# Mutating a minibinder against a TusA family sulfurtransferase

The target is a sulfurtransferase TusA family protein from Pseudomonadota.

Target sequence: METLDACGLLCPLPVIRTQDRMRALPPGSLLEVLATDPGVLEDIPAWCRVHGHEVVEAKENNDVVRVVVRKVHQSGANEEGR

Starting binder sequence: SPAARAKRRRERQILRAIKRLIKAYKAQLRIMLKHAPGEGRLQREAQEVSDFIGELEQARRETRREPANV

Structure prediction before any mutation:
Amino acid sequence: METLDACGLLCPLPVIRTQDRMRALPPGSLLEVLATDPGVLEDIPAWCRVHGHEVVEAKENNDVVRVVVRKVHQSGANEEGR
Amino acid sequence: SPAARAKRRRERQILRAIKRLIKAYKAQLRIMLKHAPGEGRLQREAQEVSDFIGELEQARRETRREPANV
């Protein structure tokens, strides 16, 4: 499981970094996102909803937000029109 | 059909999520640009935010172009 350390970053930068990392991951992979901006708890799940990825865990403990997401499929795998 | 209605409902949920994110991040971008004239790092980060908003706008256009009306 890869870990993205986004602590100290302000929104939307943690979400942008998540998107960049997810583009490099194969389907089925897990990404752990660590952040200190509490907005990440709402924003990464919303971003996952947009792109069809799964939120495995989202919680905050001791001022650190931990979100684990699963890449479901490559963009366009079921939507190929190219 | 029930499957078609479920798909349209999911698409509306996606569009609402996109709209909320775009609105919030445009507001954040405006703040970043207001407080960062001449700040190279903040200008680069503002450009990243602007690009991210553009990708959300593209996702919204692609979702809206899906022919859900039959």

All structures and binding changes described here are computed predictions, not measurements.

## I to L at position 18

This candidate is predicted to show much stronger binding than the starting design, and it becomes the incumbent, the best design so far. On the binder's first helix, both I18 and L18 rest against target V50, while binder F52 gains a contact with target P12. Leucine branches farther from the backbone, which may let the helices settle better.

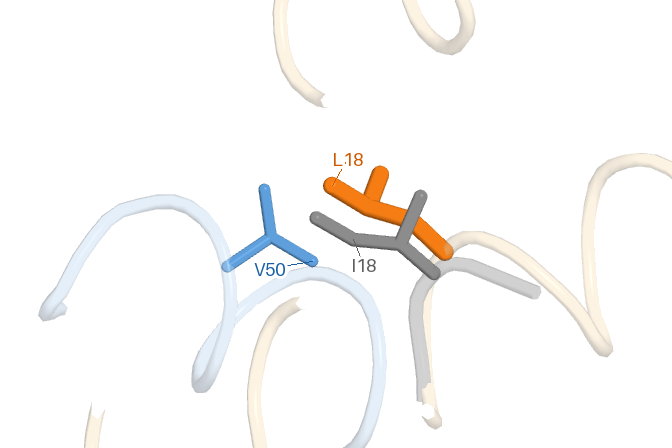
I to L at position 18, with the old side chain in gray, the new one in orange and target V50 in blue. Each close-up shows one of several predicted models, with close polar atoms joined by dashes; the text counts only contacts that most of the models share.

## R to T at position 20

Once this mutation is made, the binder is expected to grip the target about as tightly as the incumbent does. Binder R20 forms a salt bridge with target E42, whereas the shorter threonine finds no lasting partner. That bridge apparently adds little here, and R20 stays.

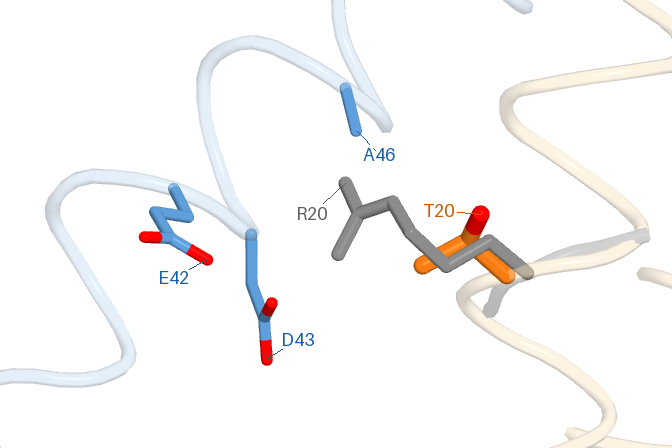
R to T at position 20, with target E42, D43 and A46.

## E to K at position 48

In the prediction, this candidate binds far less strongly than the incumbent. E48, on the binder's second helix, pairs with target R17; with lysine, the binder cannot be placed reliably. The charge reversal probably turns attraction into repulsion.

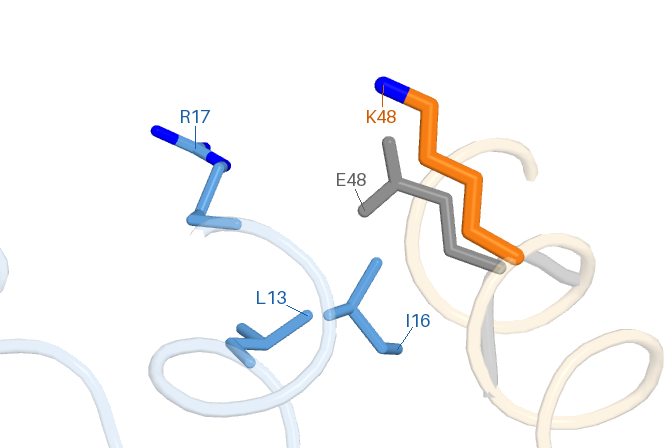
E to K at position 48, with target L13, I16 and R17.

## L to F at position 21

Judged against the incumbent, this mutation confers greatly diminished predicted binding. Both side chains touch target D43 and A46, but binder R20 loses its bridge to target E42, and binder Y25 stops packing against D43. The bulkier ring may push its first-helix neighbours off their partners.

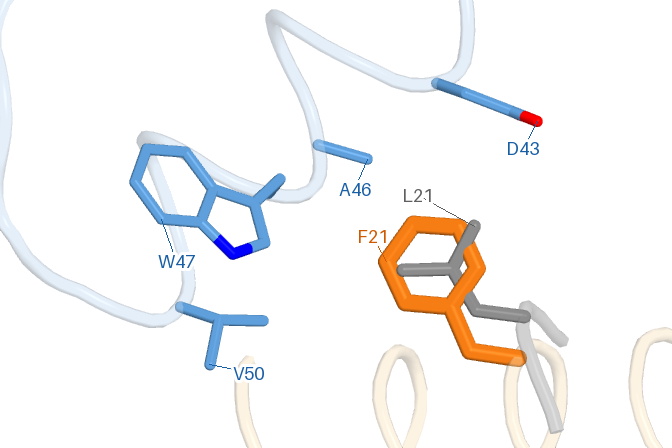
L to F at position 21, with target D43, A46, W47 and V50.

## I to M at position 14

As a variant of the incumbent, this candidate is modelled as a weaker binder. Binder I14 lies against target R49 and V50, while methionine keeps only V50. Binder R20 gains a hydrogen bond to the backbone of target E42, but this seemingly cannot replace the packing of the branched isoleucine.

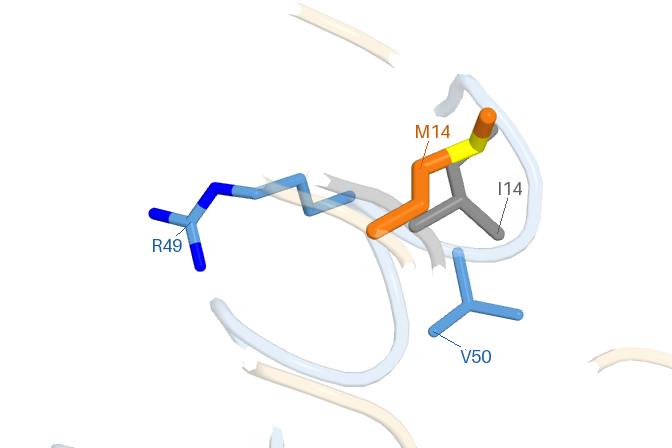
I to M at position 14, with target R49 and V50.

## F to L at position 52

The leucine variant is expected to show much weaker binding than the incumbent. From the second helix, binder F52 nestles among target P12, V15, I16, Q19 and W47. Leucine yields no dependable binding arrangement, perhaps because it is too small for this largely nonpolar patch.

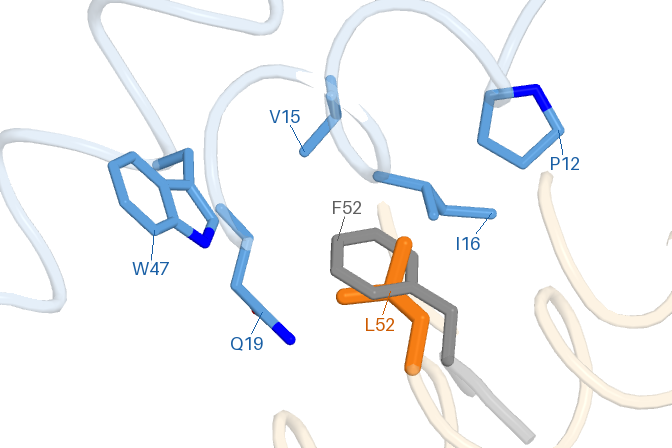
F to L at position 52, with target P12, V15, I16, Q19 and W47.

## E to I at position 45 and A to W at position 59

With both mutations made, the binder is predicted to hold the target far more loosely than the incumbent does. On the second helix, binder E45 leans on target L13, and binder A59 only grazes target V50. The candidate's placement is uncertain. Tryptophan may crowd the interface, but neither mutation is tested alone.

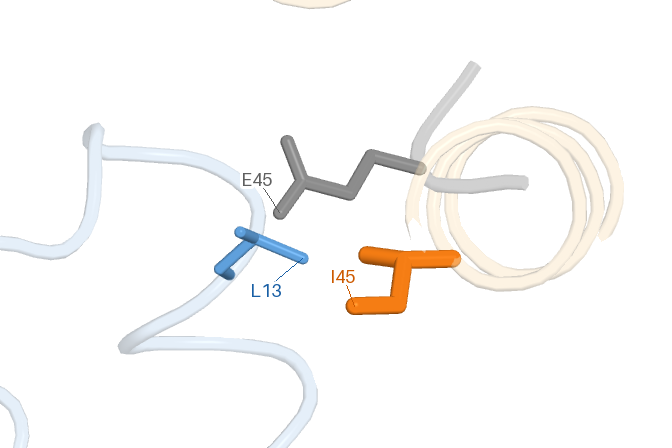
E to I at position 45, with target L13.

## A to D at position 17

The model suggests that this candidate binds much more strongly than the incumbent. Binder A17 scarcely reaches target A46 and V50, whereas D17 sits against A46 and forms a salt bridge with target R49. The new charge pair likely explains the gain, and D17 is carried forward alongside L18.

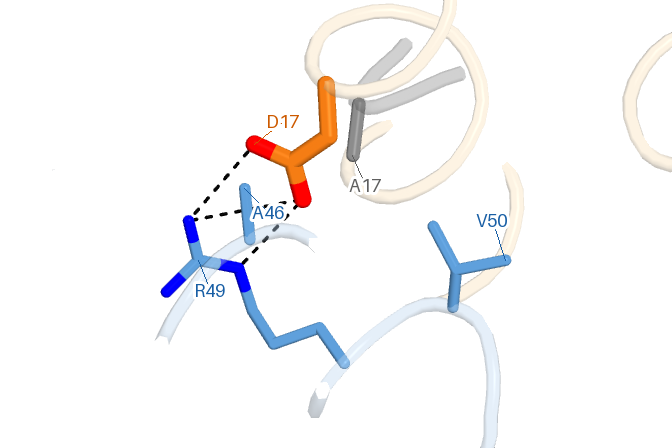
A to D at position 17, with target A46, R49 and V50.

## I to K at position 14 and R to F at position 20

Relative to the incumbent, this pair lowers predicted binding. Binder K14 keeps target V50 but loses target R49, as methionine does. In the incumbent, R20 now bridges to target E42 and D43 and hydrogen bonds to the E42 backbone; phenylalanine merely brushes those acids. Binder Y25 also loses target C11. Either mutation could be responsible.

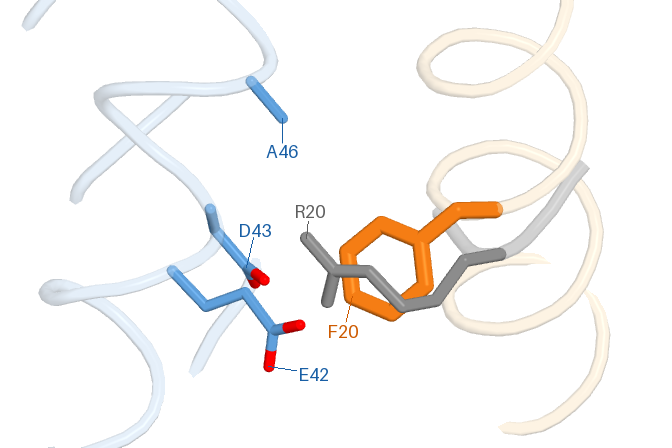
R to F at position 20, with target E42, D43 and A46.

## E to L at position 11

This variant is computed to be about as effective a binder as the incumbent. Neither side chain at this first-helix position makes lasting contact with the target, which may be why removing the charge matters little. E11 stays.

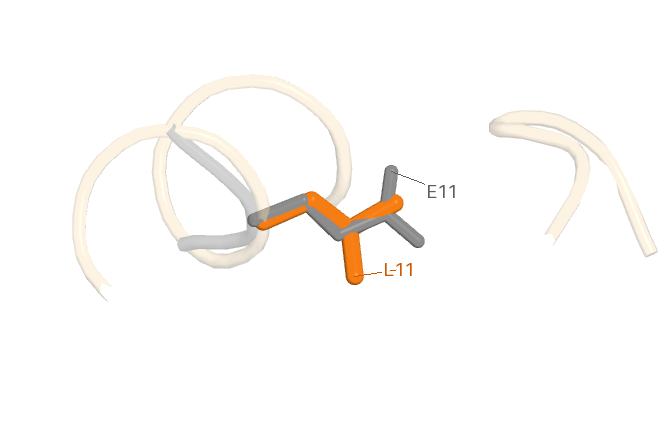
E to L at position 11, with no target residue close enough to draw.

## D to G at position 17 and F to Y at position 52

This candidate is predicted to show far weaker binding than the incumbent. Binder G17 gives up the bridge to target R49 and the packing against target A46. Binder Y52 retains only target I16, and binder E55 loses its bridge to target R23. Glycine can destabilize a helix, and tyrosine's hydroxyl may suit the nonpolar patch poorly, but their effects cannot be separated.

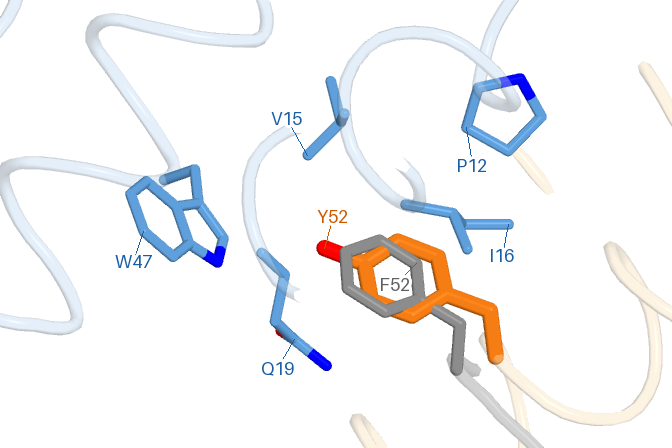
F to Y at position 52, with target P12, V15, I16, Q19 and W47.

## D to R at position 17

Once arginine is in place, the binder is expected to grip much more loosely than the incumbent. The new side chain still meets target A46 but brings a positive charge beside target R49, and binder R20 loses its bridge to target D43. Together with the alanine and aspartate results, this points to a preference for negative charge.

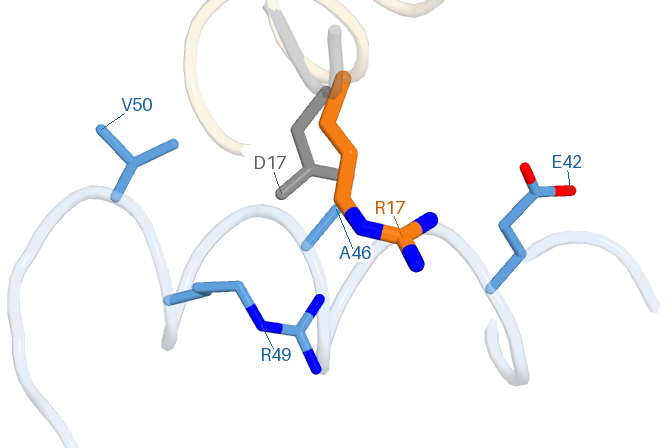
D to R at position 17, with target E42, A46, R49 and V50.

## F to I at position 52

It seems from the prediction that this candidate binds far less strongly than the incumbent. Where binder F52 spreads across the patch around target V15 and W47, isoleucine leaves the binder without a convincing placement. As with leucine, being nonpolar appears insufficient without the broad, flat ring.

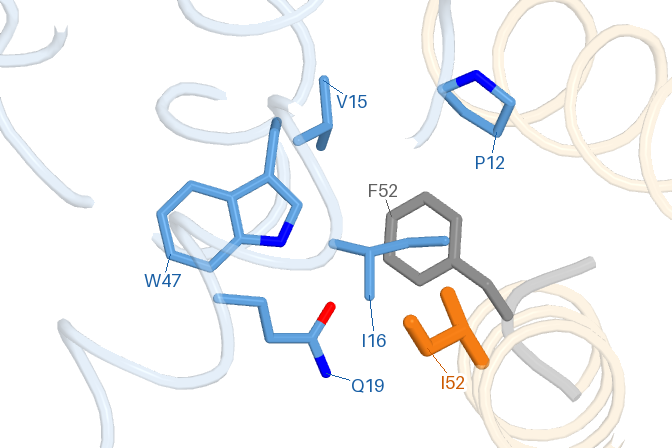
F to I at position 52, with target P12, V15, I16, Q19 and W47.

## E to D at position 39 and P to L at position 67

Judged against the incumbent, this pair confers improved predicted binding, and both mutations are carried forward. Binder position 39 lies in the loop and position 67 near the end of the second helix. Neither steadily touches the target before or after, so contacts do not explain the gain. Replacing proline might stabilize the helix, but neither mutation can be credited alone.

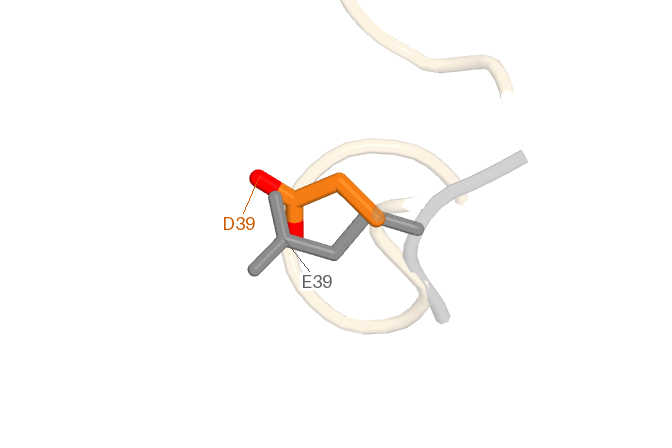
E to D at position 39, with no target residue close enough to draw.

## L to F at position 21 and E to Y at position 55

As a variant of the incumbent, this candidate is modelled as a much weaker binder. Binder F21 adds target A46 and W47 to leucine's contact with D43. Binder Y55 trades a hydrogen bond to target Q19 and a bridge to target R23 for packing against target Q19 and H51, plus a hydrogen bond to H51.

Meanwhile, binder I14 loses target R49, binder F52 loses Q19, and binder R20 approaches the like-charged R49. New contacts can come at the expense of existing ones. F21, already unfavorable alone, plausibly contributes to the loss.

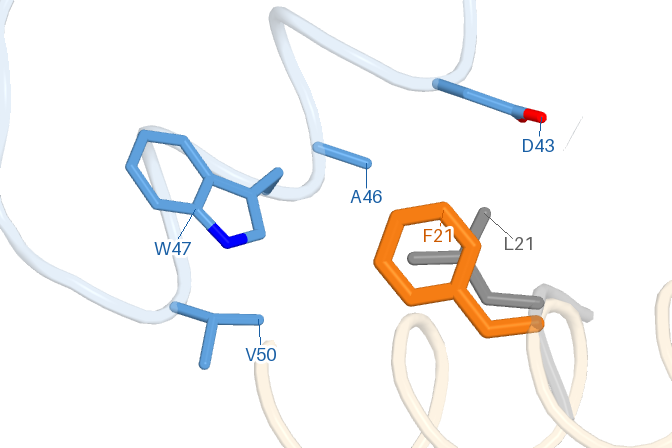
L to F at position 21, with target D43, A46, W47 and V50.

## Q to K at position 28

This candidate is expected to show binding on par with the incumbent. Binder Q28, on the first helix, skims the target loop at L10, C11 and P12. Lysine adds a hydrogen bond to the C11 backbone, which may do little more than replace one with water. Q28 stays.

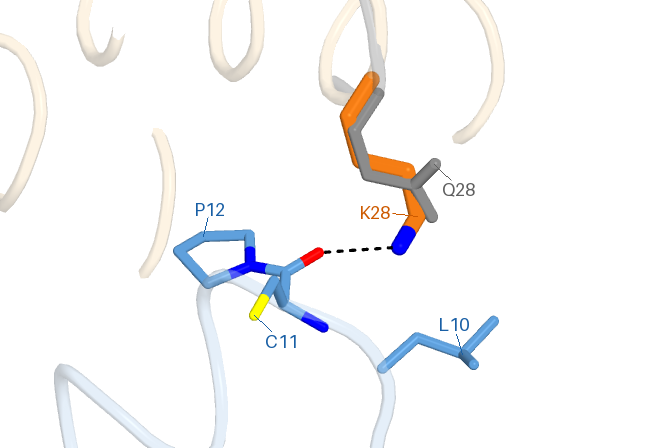
Q to K at position 28, with target L10, C11 and P12.

## L to F at position 18 and F to E at position 52

With these mutations, the binder is predicted to grip far more loosely than the incumbent. Binder F18 still meets target V50, while binder E52 abandons the nonpolar contacts for a hydrogen bond to target Q19 and a bridge to target R23. The binder shifts, and its I14 comes away from target R49 and V50. Given the other results at position 52, losing that ring is a likely cause, though F18 may contribute.

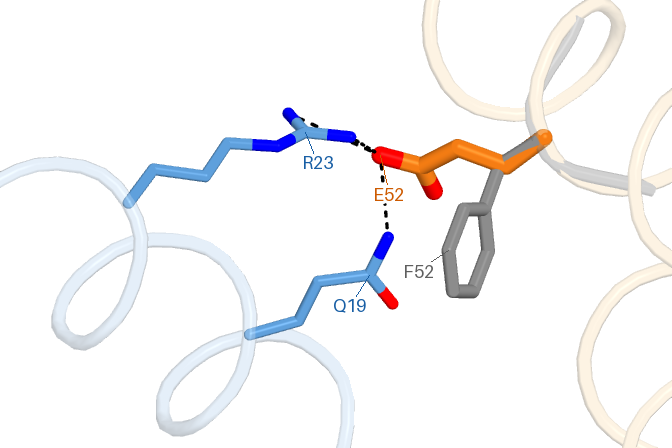
F to E at position 52, with target Q19 and R23 and the old binder laid onto the new pose.

## V to T at position 49

In the model, this candidate binds about as strongly as the incumbent. On the binder's second helix, V49 and T49 both contact target P12. Their similar shapes probably make the added hydroxyl tolerable. V49 stays.

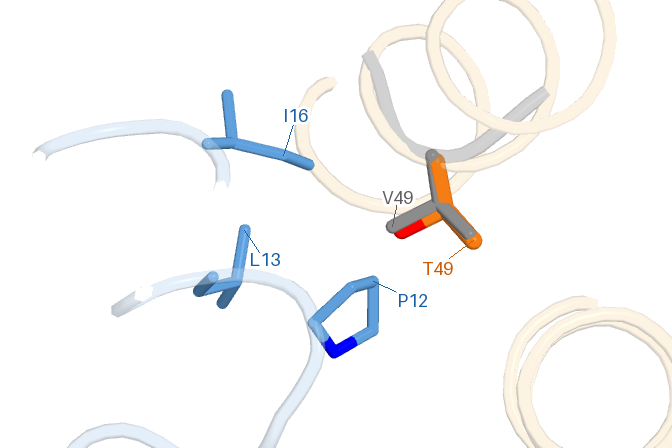
V to T at position 49, with target P12, L13 and I16.

## The final design

The best design carries I to L at position 18, A to D at position 17, E to D at position 39 and P to L at position 67. Its interface is modelled with confidence, and its predicted binding is much stronger than that of the starting design.

Final binder sequence: SPAARAKRRRERQILRDLKRLIKAYKAQLRIMLKHAPGDGRLQREAQEVSDFIGELEQARRETRRELANV

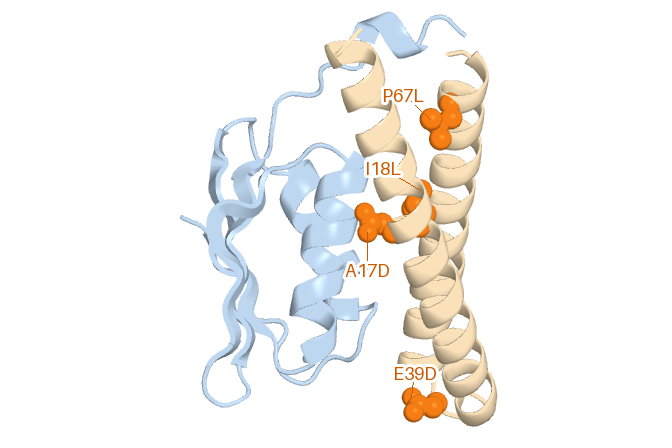
The final complex, with the target in pale blue, the binder in pale orange and side chains that differ from the start as orange spheres.

## What this target wants from a binder

On the binder's second helix, the predictions favor phenylalanine at position 52, against target P12, V15, I16, Q19 and W47, and an acid at position 48, facing target R17. Binder E55 links to target Q19 and R23, though its own contribution is not isolated.

On the first helix, they favor aspartate at position 17 beside target R49, isoleucine at 14 and leucine at 18 against target V50, and leucine at 21 against target D43. Binder Y25 contacts target C11, P12 and D43 but is never varied. Binder positions 11, 20, 28 and 49 tolerate the single mutations tried.

The predictions argue against positive charge at binder positions 17 and 48, a bulky ring at 21, methionine at 14, and giving up the phenylalanine at 52.